The starting design is a 123-residue nanobody that sits against a bacterial Rieske domain-containing protein, using its CDR2 and CDR3 loops to cover a patch of strands and neighbouring loops.

Target sequence: MTQYFQVAKTSDIPSGERKRIELNGERISIFNIDGEFFAIYDQCPHKKTAPLIRGTLNEVGVKCPNHGYRFDLKTGECDRGERFNTRVYPIKIVEGNILIGPASKCENQ

Starting nanobody: QVQLVESGGGLAQAGGSLRLSCAASGRTSSTQATAWFRQPPGKEREFVAAGSSVSGRTYYADSVKGRFTISRDNAKNTVYLQMNSLKPEDTAVYYCAAGSNYGNVRAEFYDYWGQGTQVTVSS

The predicted pose of the binder on its target:
């Protein structure tokens, strides 16, 4: 049984906007790109003090603010090597509510 | 509750074309994100294409980009996969999938799945 948690409303994050939330002790960055929502672990795997919530959007990806490592928001894959891949979280939208499920496994732990 | 039914699979020659269909019935509000996955013989299921009825964005695996096109007919609640320039490595069972949010590429993001349709491409 996959457990989803309600973390925000879609109205809290208009198109082009972002929001950091905390779930089960983890900080998660949520990005709205043209009405589609993406959730990624907030901490940059390369520079762990650099939050992805402060990153620059590049298509459906986010660049870490420190060294510009790009993470694909669909997969968590890093353009600088698989050892820097991070986790993404499934999102469901239910009546204007954003629900987040457990992260996809990432082999960089 | 959503039901997905694939059709259009079969045998094709290399360089040929096929069009797969995925008809959705039930609560269409749960099908805003639609995707195609495939499982080649003896291999794990892999992503092929996805589309969002919300943003209109489409996403393709690198191996099919430029050859396959995902499209949607909202009046028929049907999603299509036009497969051109087919190769023997496109041989697989093709699955239609649907979910409530956006065209992500991961299988775990989709709640509803069809039973699959076989595509075989001979050399």
């Amino acid at each position: 049984m996959t457990q989803y948690f309600q973390v925000a409303k879609t109205s809290d994050i208009p198109s082009g906007e972002r929001k950091r939330i905390e779930l089960n002790g983890e900080r998660i960055s949520i990005f709205n790109i043209d009405g589609e929502f993406f959730a990624i672990y907030d901490q940059c795997p390369h520079k762990k003090t650099a939050p992805l919530i402060r990153g620059t959007l590049n298509e459906v990806g986010v660049k870490c603010p420190n060294h510009g490592y790009r993470f694909d928001l669909k997969t968590g894959e890093c353009d600088r090597g698989e050892r820097f891949n991070t986790r993404v979280y499934p999102i469901k939208i239910v009546e204007g509510n954003i629900l987040i499920g457990p992260a996809s496994k990432c082999e960089n732990q | 509750q959503v039901q997905l039914v694939e059709s259009g699979g079969g045998l094709a020659q290399a360089g040929g074309s096929l069009r797969l269909s995925c008809a959705a019935s039930g609560r269409t509000s749960s099908t805003q994100a639609t995707a195609w996955f495939r499982q080649p013989p003896g291999k794990e299921r892999e992503f092929v294409a996805a589309g969002s009825s919300v943003s209109g964005r489409t996403y393709y695996a690198d191996s099919v980009k430029g050859r396959f096109t995902i499209s949607r007919d909202n009046a028929k609640n049907t999603v299509y996969l036009q497969m051109n320039s087919l190769k023997p490595e496109d041989t697989a069972v093709y699955y239609c999938a649907a979910g409530s949010n956006y065209g992500n590429v991961r299988a775990e993001f989709y709640d509803y799945w069809g039973q699959g349709t076989q595509v075989t491409v001979s050399s």

Residues are numbered sequentially along each chain, not by an antibody scheme. Every structure and outcome here comes from computation, with nothing measured at the bench.

CDR2 meets an acidic stretch of the target, D34 to E36. CDR3 reaches the target's strand residues E36 to F38 and V88 to I93, along with its loop residues K74 and S104. Each variant makes substitutions in the baseline, the best nanobody so far, and is compared with it.

The first variant, Y102L in CDR3, leaves predicted affinity about the same. The tyrosine rests against target E36, F37 and F38. Leucine keeps only E36 but adds a backbone hydrogen bond to it, while the binder's S100 settles against target I93. The ring seems dispensable, and the starting design remains the baseline.

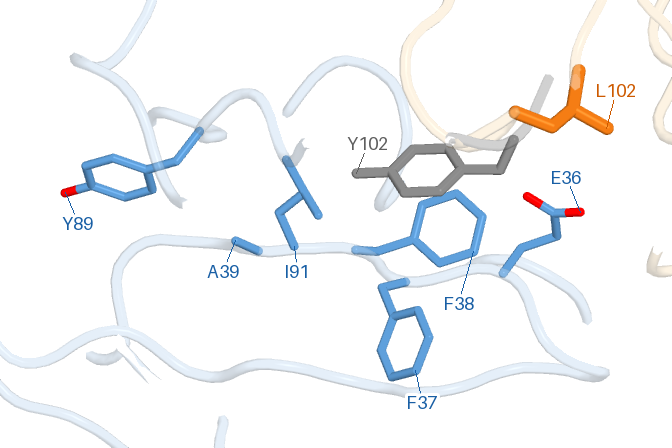
Y102L beside target E36, F37 and F38, with the old side chain in gray, the new one in orange and target residues in blue. In every panel, a dashed line is a polar contact in that particular model; the description keeps to bonds found in a majority of the models.

With Y59F/N101I, predicted affinity falls, and the nanobody can no longer be placed with confidence. Y59 in CDR2 lies against target K74, while N101 in CDR3 hydrogen-bonds to the backbone of target F37 and touches I91 and I93. Isoleucine's side chain cannot make that bond, a plausible cost, though the missing tyrosine hydroxyl could also matter.

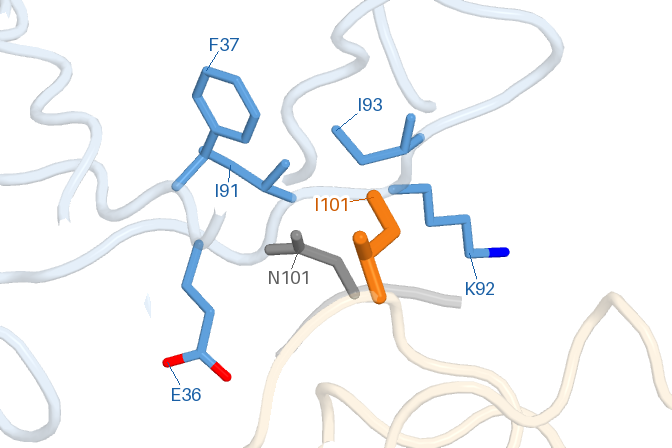
N101I, laid onto the baseline pose, near target F37, I91 and I93.

R57S in CDR2 sends predicted affinity sharply down. The arginine forms a salt bridge with target D34 and leans on V60. Serine is short and uncharged, and its binding position is uncertain. This lone substitution suggests that a long, positive side chain matters beside the acidic loop.

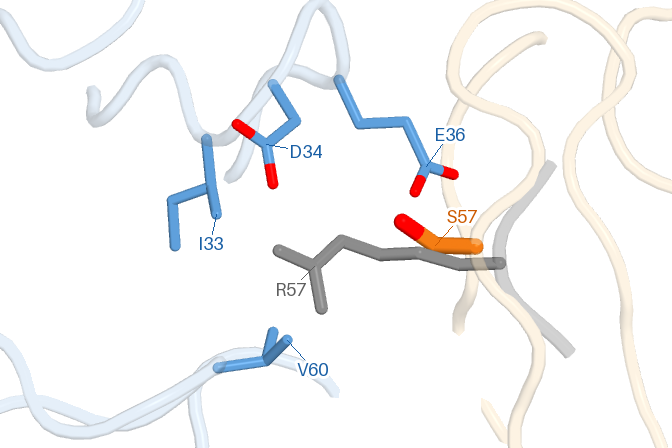
R57S with target D34, E36 and V60.

Predicted affinity falls for S52L/Y102L, which yields no reliable arrangement. In CDR2, the hydroxyl of S52 hydrogen-bonds to target E36; leucine has no such group and needs more room. Since Y102L alone is neutral, S52L is the likelier cause.

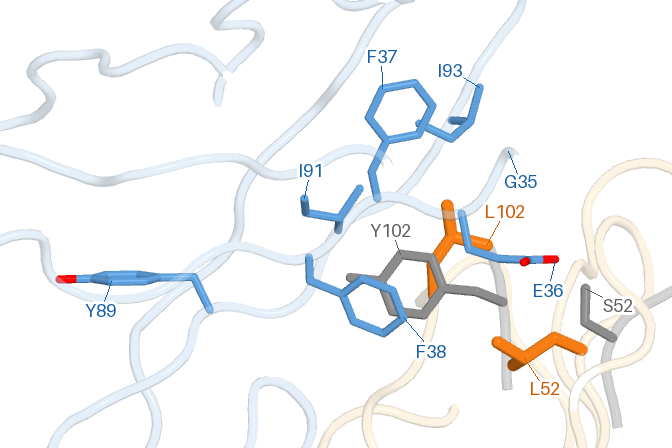
S52L and Y102L around target E36, F37 and F38.

S55L/N104D brings a steep fall in predicted affinity. S55 in CDR2 is another hydrogen-bond partner of target E36, and N104 in CDR3 touches target K74. Leucine gives up the hydroxyl, while aspartate adds a charge that might seem to suit lysine. With no dependable structure, their effects cannot be separated.

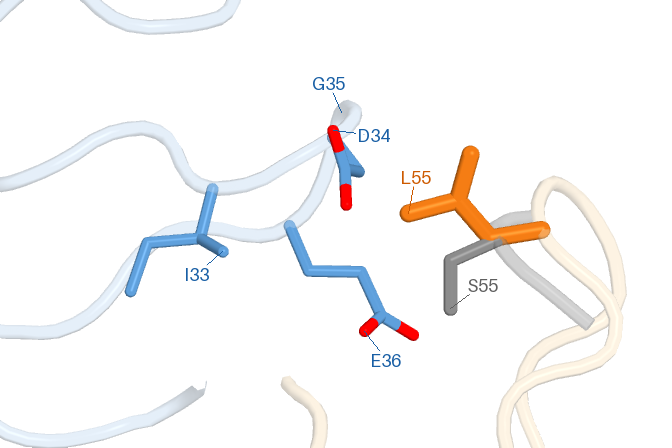
S55L next to target D34, G35 and E36.

For S55R/R57V, predicted affinity falls and the docking is uncertain. The pair effectively moves an arginine two places along CDR2, giving up the serine that bonds to target E36 and the charge that pairs with target D34. Positive charge nearby is apparently not enough to replace them.

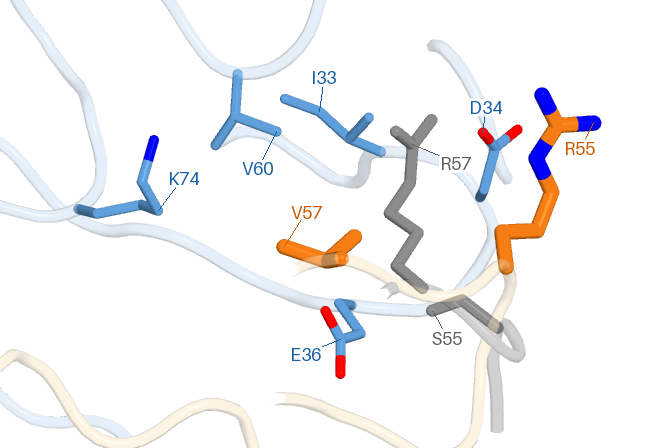
S55R and R57V near target D34, E36 and V60.

Combining N101K and R106Q in CDR3 makes predicted affinity drop heavily, leaving the geometry unresolved. Lysine puts a long, charged chain where asparagine fits beside target I91 and I93. Glutamine shortens the arginine that hydrogen-bonds to target S104. Either could contribute.

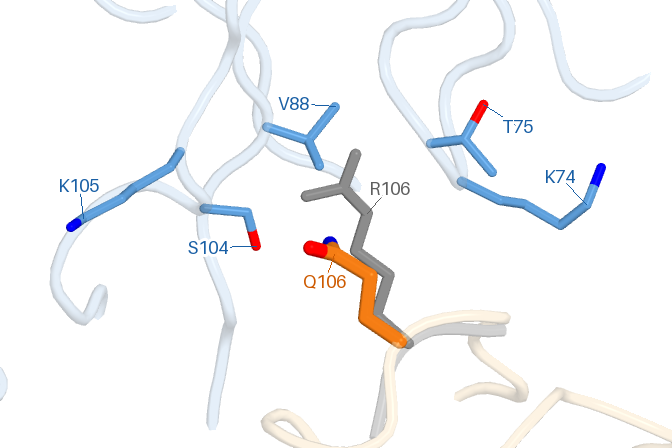
R106Q, overlaid on the baseline pose, near target T75, V88 and S104.

V54T/Y59L, both in CDR2, also lowers predicted affinity sharply. V54 sits against target G35, and Y59 against target K74. Threonine makes a nonpolar contact more polar, and leucine removes a flat ring suited to lying along a lysine. No trustworthy structure emerges to show which matters more.

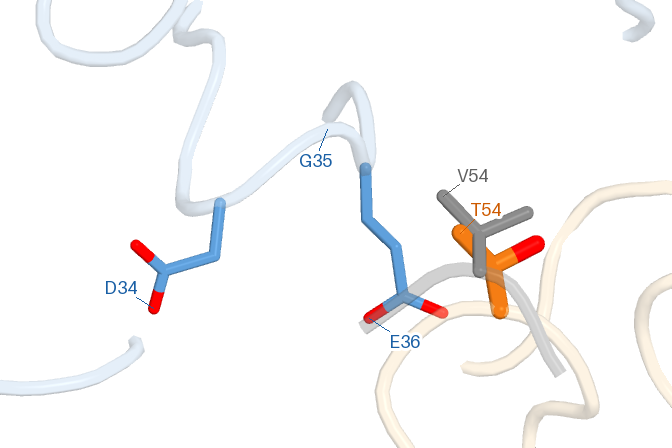
V54T beside target D34, G35 and E36.

N101W alone produces a large fall in predicted affinity and no convincing fit. Asparagine's compact amide reaches the backbone of target F37 from beside I91 and I93. Those isoleucines might seem to invite a hydrophobic partner, but tryptophan is probably too bulky and cannot reproduce the amide's bonding.

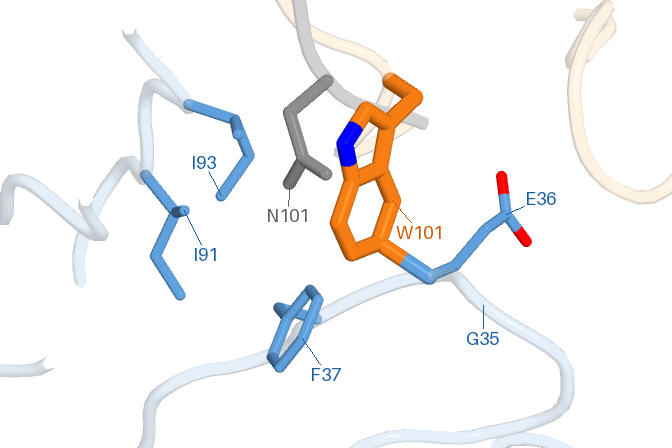
N101W among target F37, I91 and I93.

With S55P/E108L, predicted affinity plunges and the nanobody's placement is in doubt. Both side chains lose their ability to hydrogen-bond, S55 to target E36 and E108, in CDR3, to target S104. Proline also constrains the backbone and may distort CDR2.

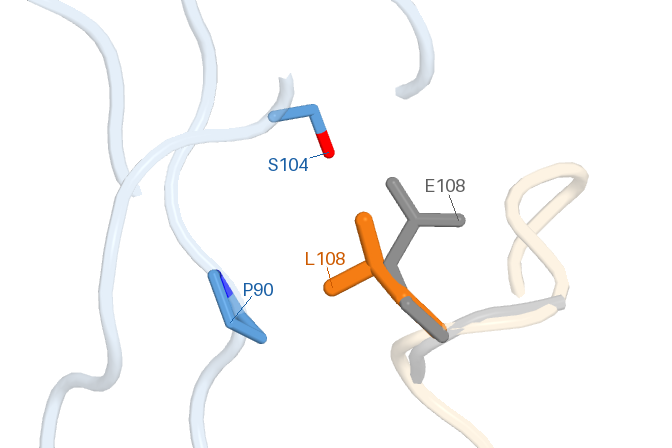
E108L, superimposed on the baseline pose, near target P90 and S104.

R106Y raises predicted affinity. Arginine at this CDR3 position contacts only target S104. Tyrosine still touches S104, adds contacts with target T75 and V88, and hydrogen-bonds to the T75 backbone. A broad ring with a polar tip appears well suited to spanning these parts of the target. This variant becomes the baseline.

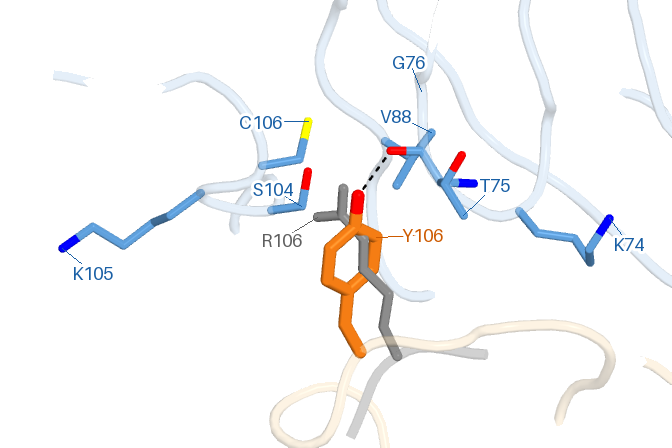
R106Y with target T75, V88 and S104.

Predicted affinity holds roughly steady with E108D. In the new baseline, E108 has no consistent contact with the target, and the shorter aspartate only grazes target Y4. Little seems to be at stake, so glutamate stays.

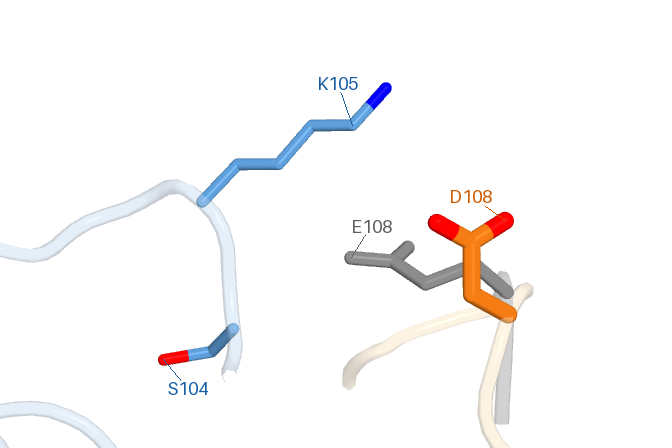
E108D near target S104 and K105.

Next comes S30D/Y102L, and predicted affinity rises. Position 30, in CDR1, makes no lasting contact as either residue. Y102 now touches only target E36, and leucine keeps that contact while adding a backbone hydrogen bond. That may help, but Y102L was neutral in the starting design and S30D is never tested alone, so the source of the gain is unclear. Both enter the baseline.

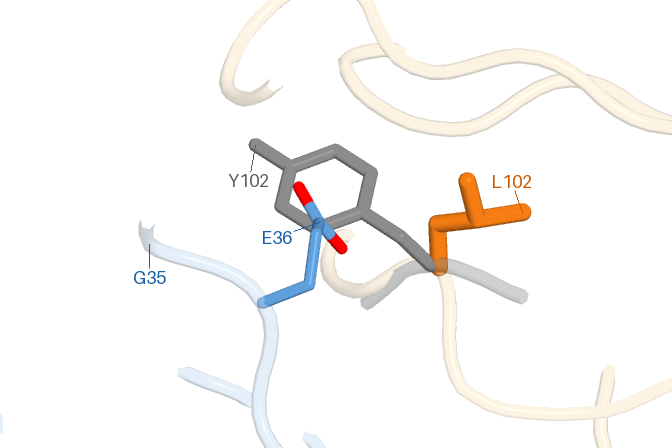
Y102L beside target G35 and E36.

Y59L/F109R cuts predicted affinity severely, with no well-defined complex. F109 in CDR3 covers target V88, Y89, P90 and S104, a largely nonpolar surface that should suit phenylalanine better than charged arginine. The variant also removes the Y59 ring from target K74, so the loss may be shared.

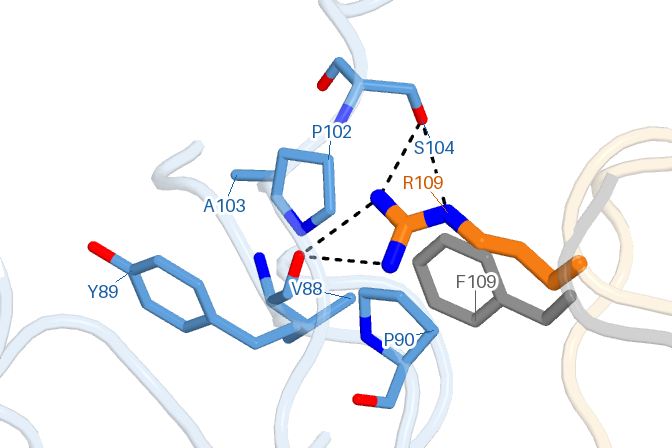
F109R against target V88, Y89, P90 and S104.

Predicted affinity falls a long way with V54I/N101Y, and the orientation is again unsure. Isoleucine adds bulk against target G35, while tyrosine replaces the amide bonded to the target's F37 backbone. The result echoes N101W, although V54I may play a part.

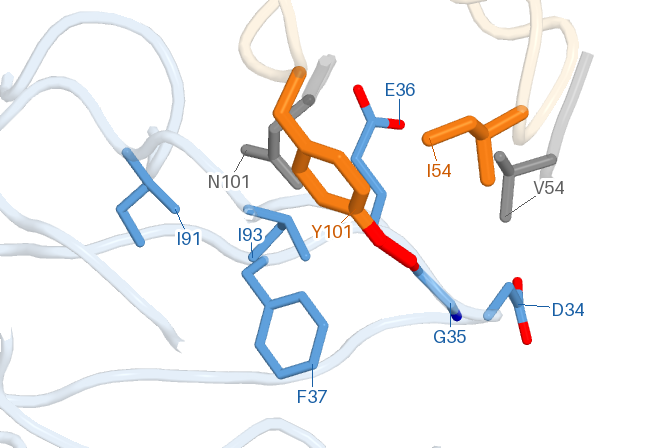
V54I and N101Y near target G35, F37, I91 and I93.

Under F109W, predicted affinity falls. Tryptophan covers the same target residues as phenylalanine: V88, Y89, P90 and S104. Elsewhere, the binder's N104 gains a hydrogen bond to the target's I91 backbone, and its V105 loses contact with target T75. The larger ring may nudge CDR3 out of place, but the contacts give no clear explanation.

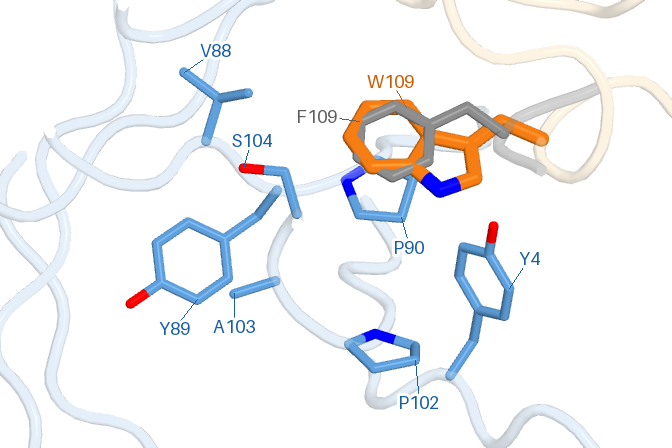
F109W over target V88, Y89 and P90.

N104G/Y110F, both in CDR3, lifts predicted affinity substantially. N104 gives up a hydrogen bond to the target's K74 backbone, and glycine only brushes target F38 and K74. The neighbouring V105, however, now bonds backbone to backbone with K74, while losing its contact with target T75. Glycine's flexibility may let the loop settle this way. Position 110 has no stable target contact before or after, but an indirect contribution remains possible. The pair is carried into the baseline.

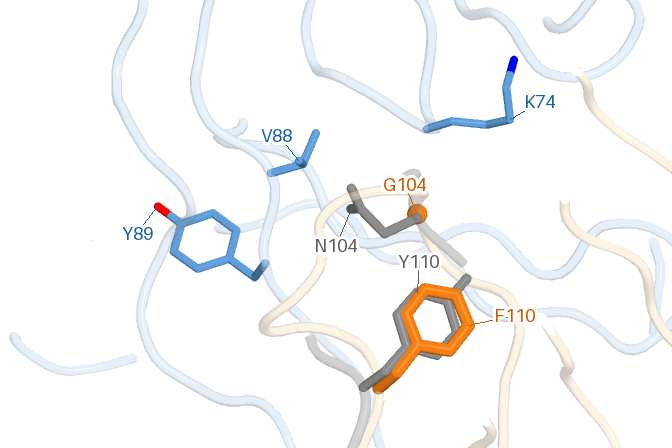
N104G and Y110F, with target K74, V88 and Y89.

L102Y/D111E makes little difference to predicted affinity. The restored tyrosine touches target E36, F38 and K74 but lacks leucine's backbone bond to E36. Glutamate at 111, in CDR3, still touches target K92 without aspartate's salt bridge. The binder's R57 and Y59 lose target V60, and its V105 shifts from target K74 to T75. Gains and losses may cancel, and the baseline stands.

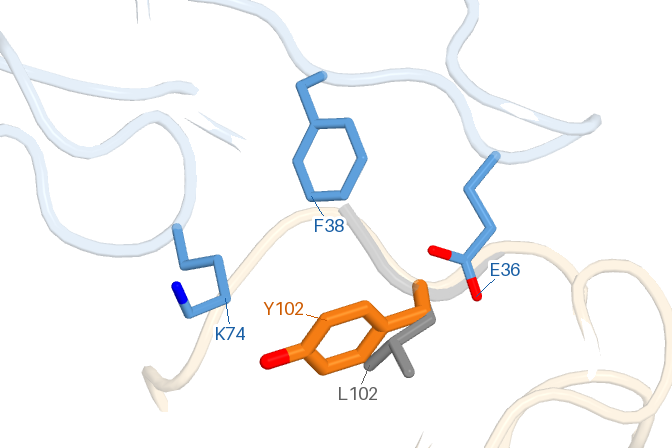
L102Y near target E36, F38 and K74.

With Y59R/G104A, predicted affinity falls sharply. Tyrosine lies on target V60 and K74; arginine touches F38 and K74 instead, and the binder's R57 also loses V60. Alanine presses against target K74 and V88 where glycine hardly makes contact. A positive charge beside lysine could be costly, as could a methyl group that restricts the loop.

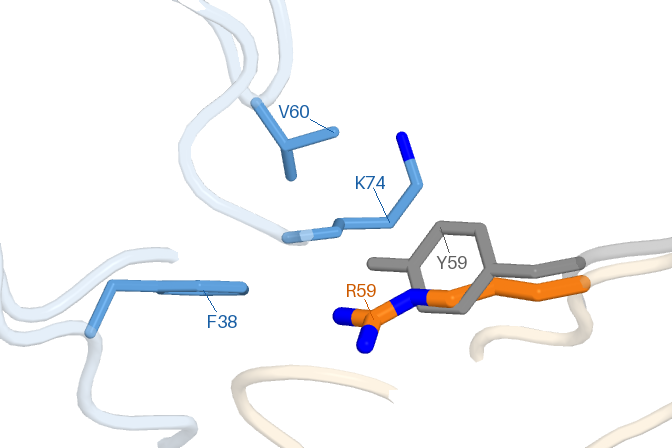
Y59R with target F38, V60 and K74.

The best design overall is therefore S30D/Y102L/N104G/R106Y/Y110F, with a confidently modelled interface and a predicted affinity far above that of the start.

Final nanobody: QVQLVESGGGLAQAGGSLRLSCAASGRTSDTQATAWFRQPPGKEREFVAAGSSVSGRTYYADSVKGRFTISRDNAKNTVYLQMNSLKPEDTAVYYCAAGSNLGGVYAEFFDYWGQGTQVTVSS

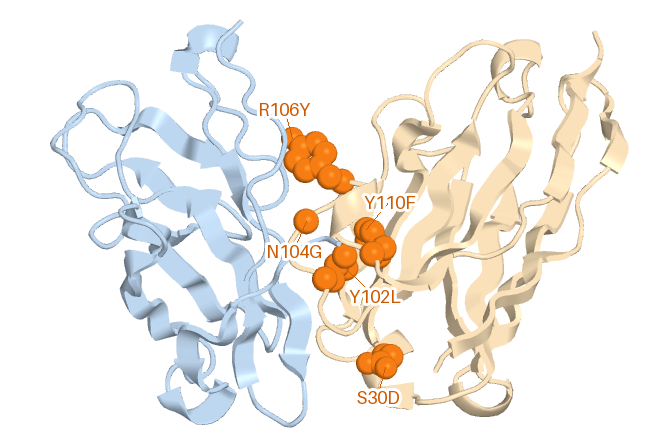
The whole final complex, with the target in pale blue, the nanobody in pale orange and the side chains that differ from the start as orange spheres.

For this target, the predictions favor a long, positive side chain at binder position 57, where arginine ends up pairing with target D34 and E59. They also favor a compact amide at 101, where asparagine bonds to the backbones of target F37 and I91. Tyrosine at 106 suits the span across target T75, V88 and S104, and phenylalanine at 109 suits the surface around target Y89 and P90 better than tryptophan does.

Other preferences rest on paired substitutions and are less certain: small serines at 52 and 55 beside target E36, valine at 54 against target G35, tyrosine at 59 along target K74, and glycine at 104, which accompanies a backbone bond between the binder's V105 and that same lysine. Position 102 accepts leucine or tyrosine, and 108 and 111 appear to accept either acidic residue. What the predictions argue against is removing the arginine at 57, adding bulk at 101 or 109, and trading the CDR2 serines for side chains that crowd target E36 or cannot bond to it.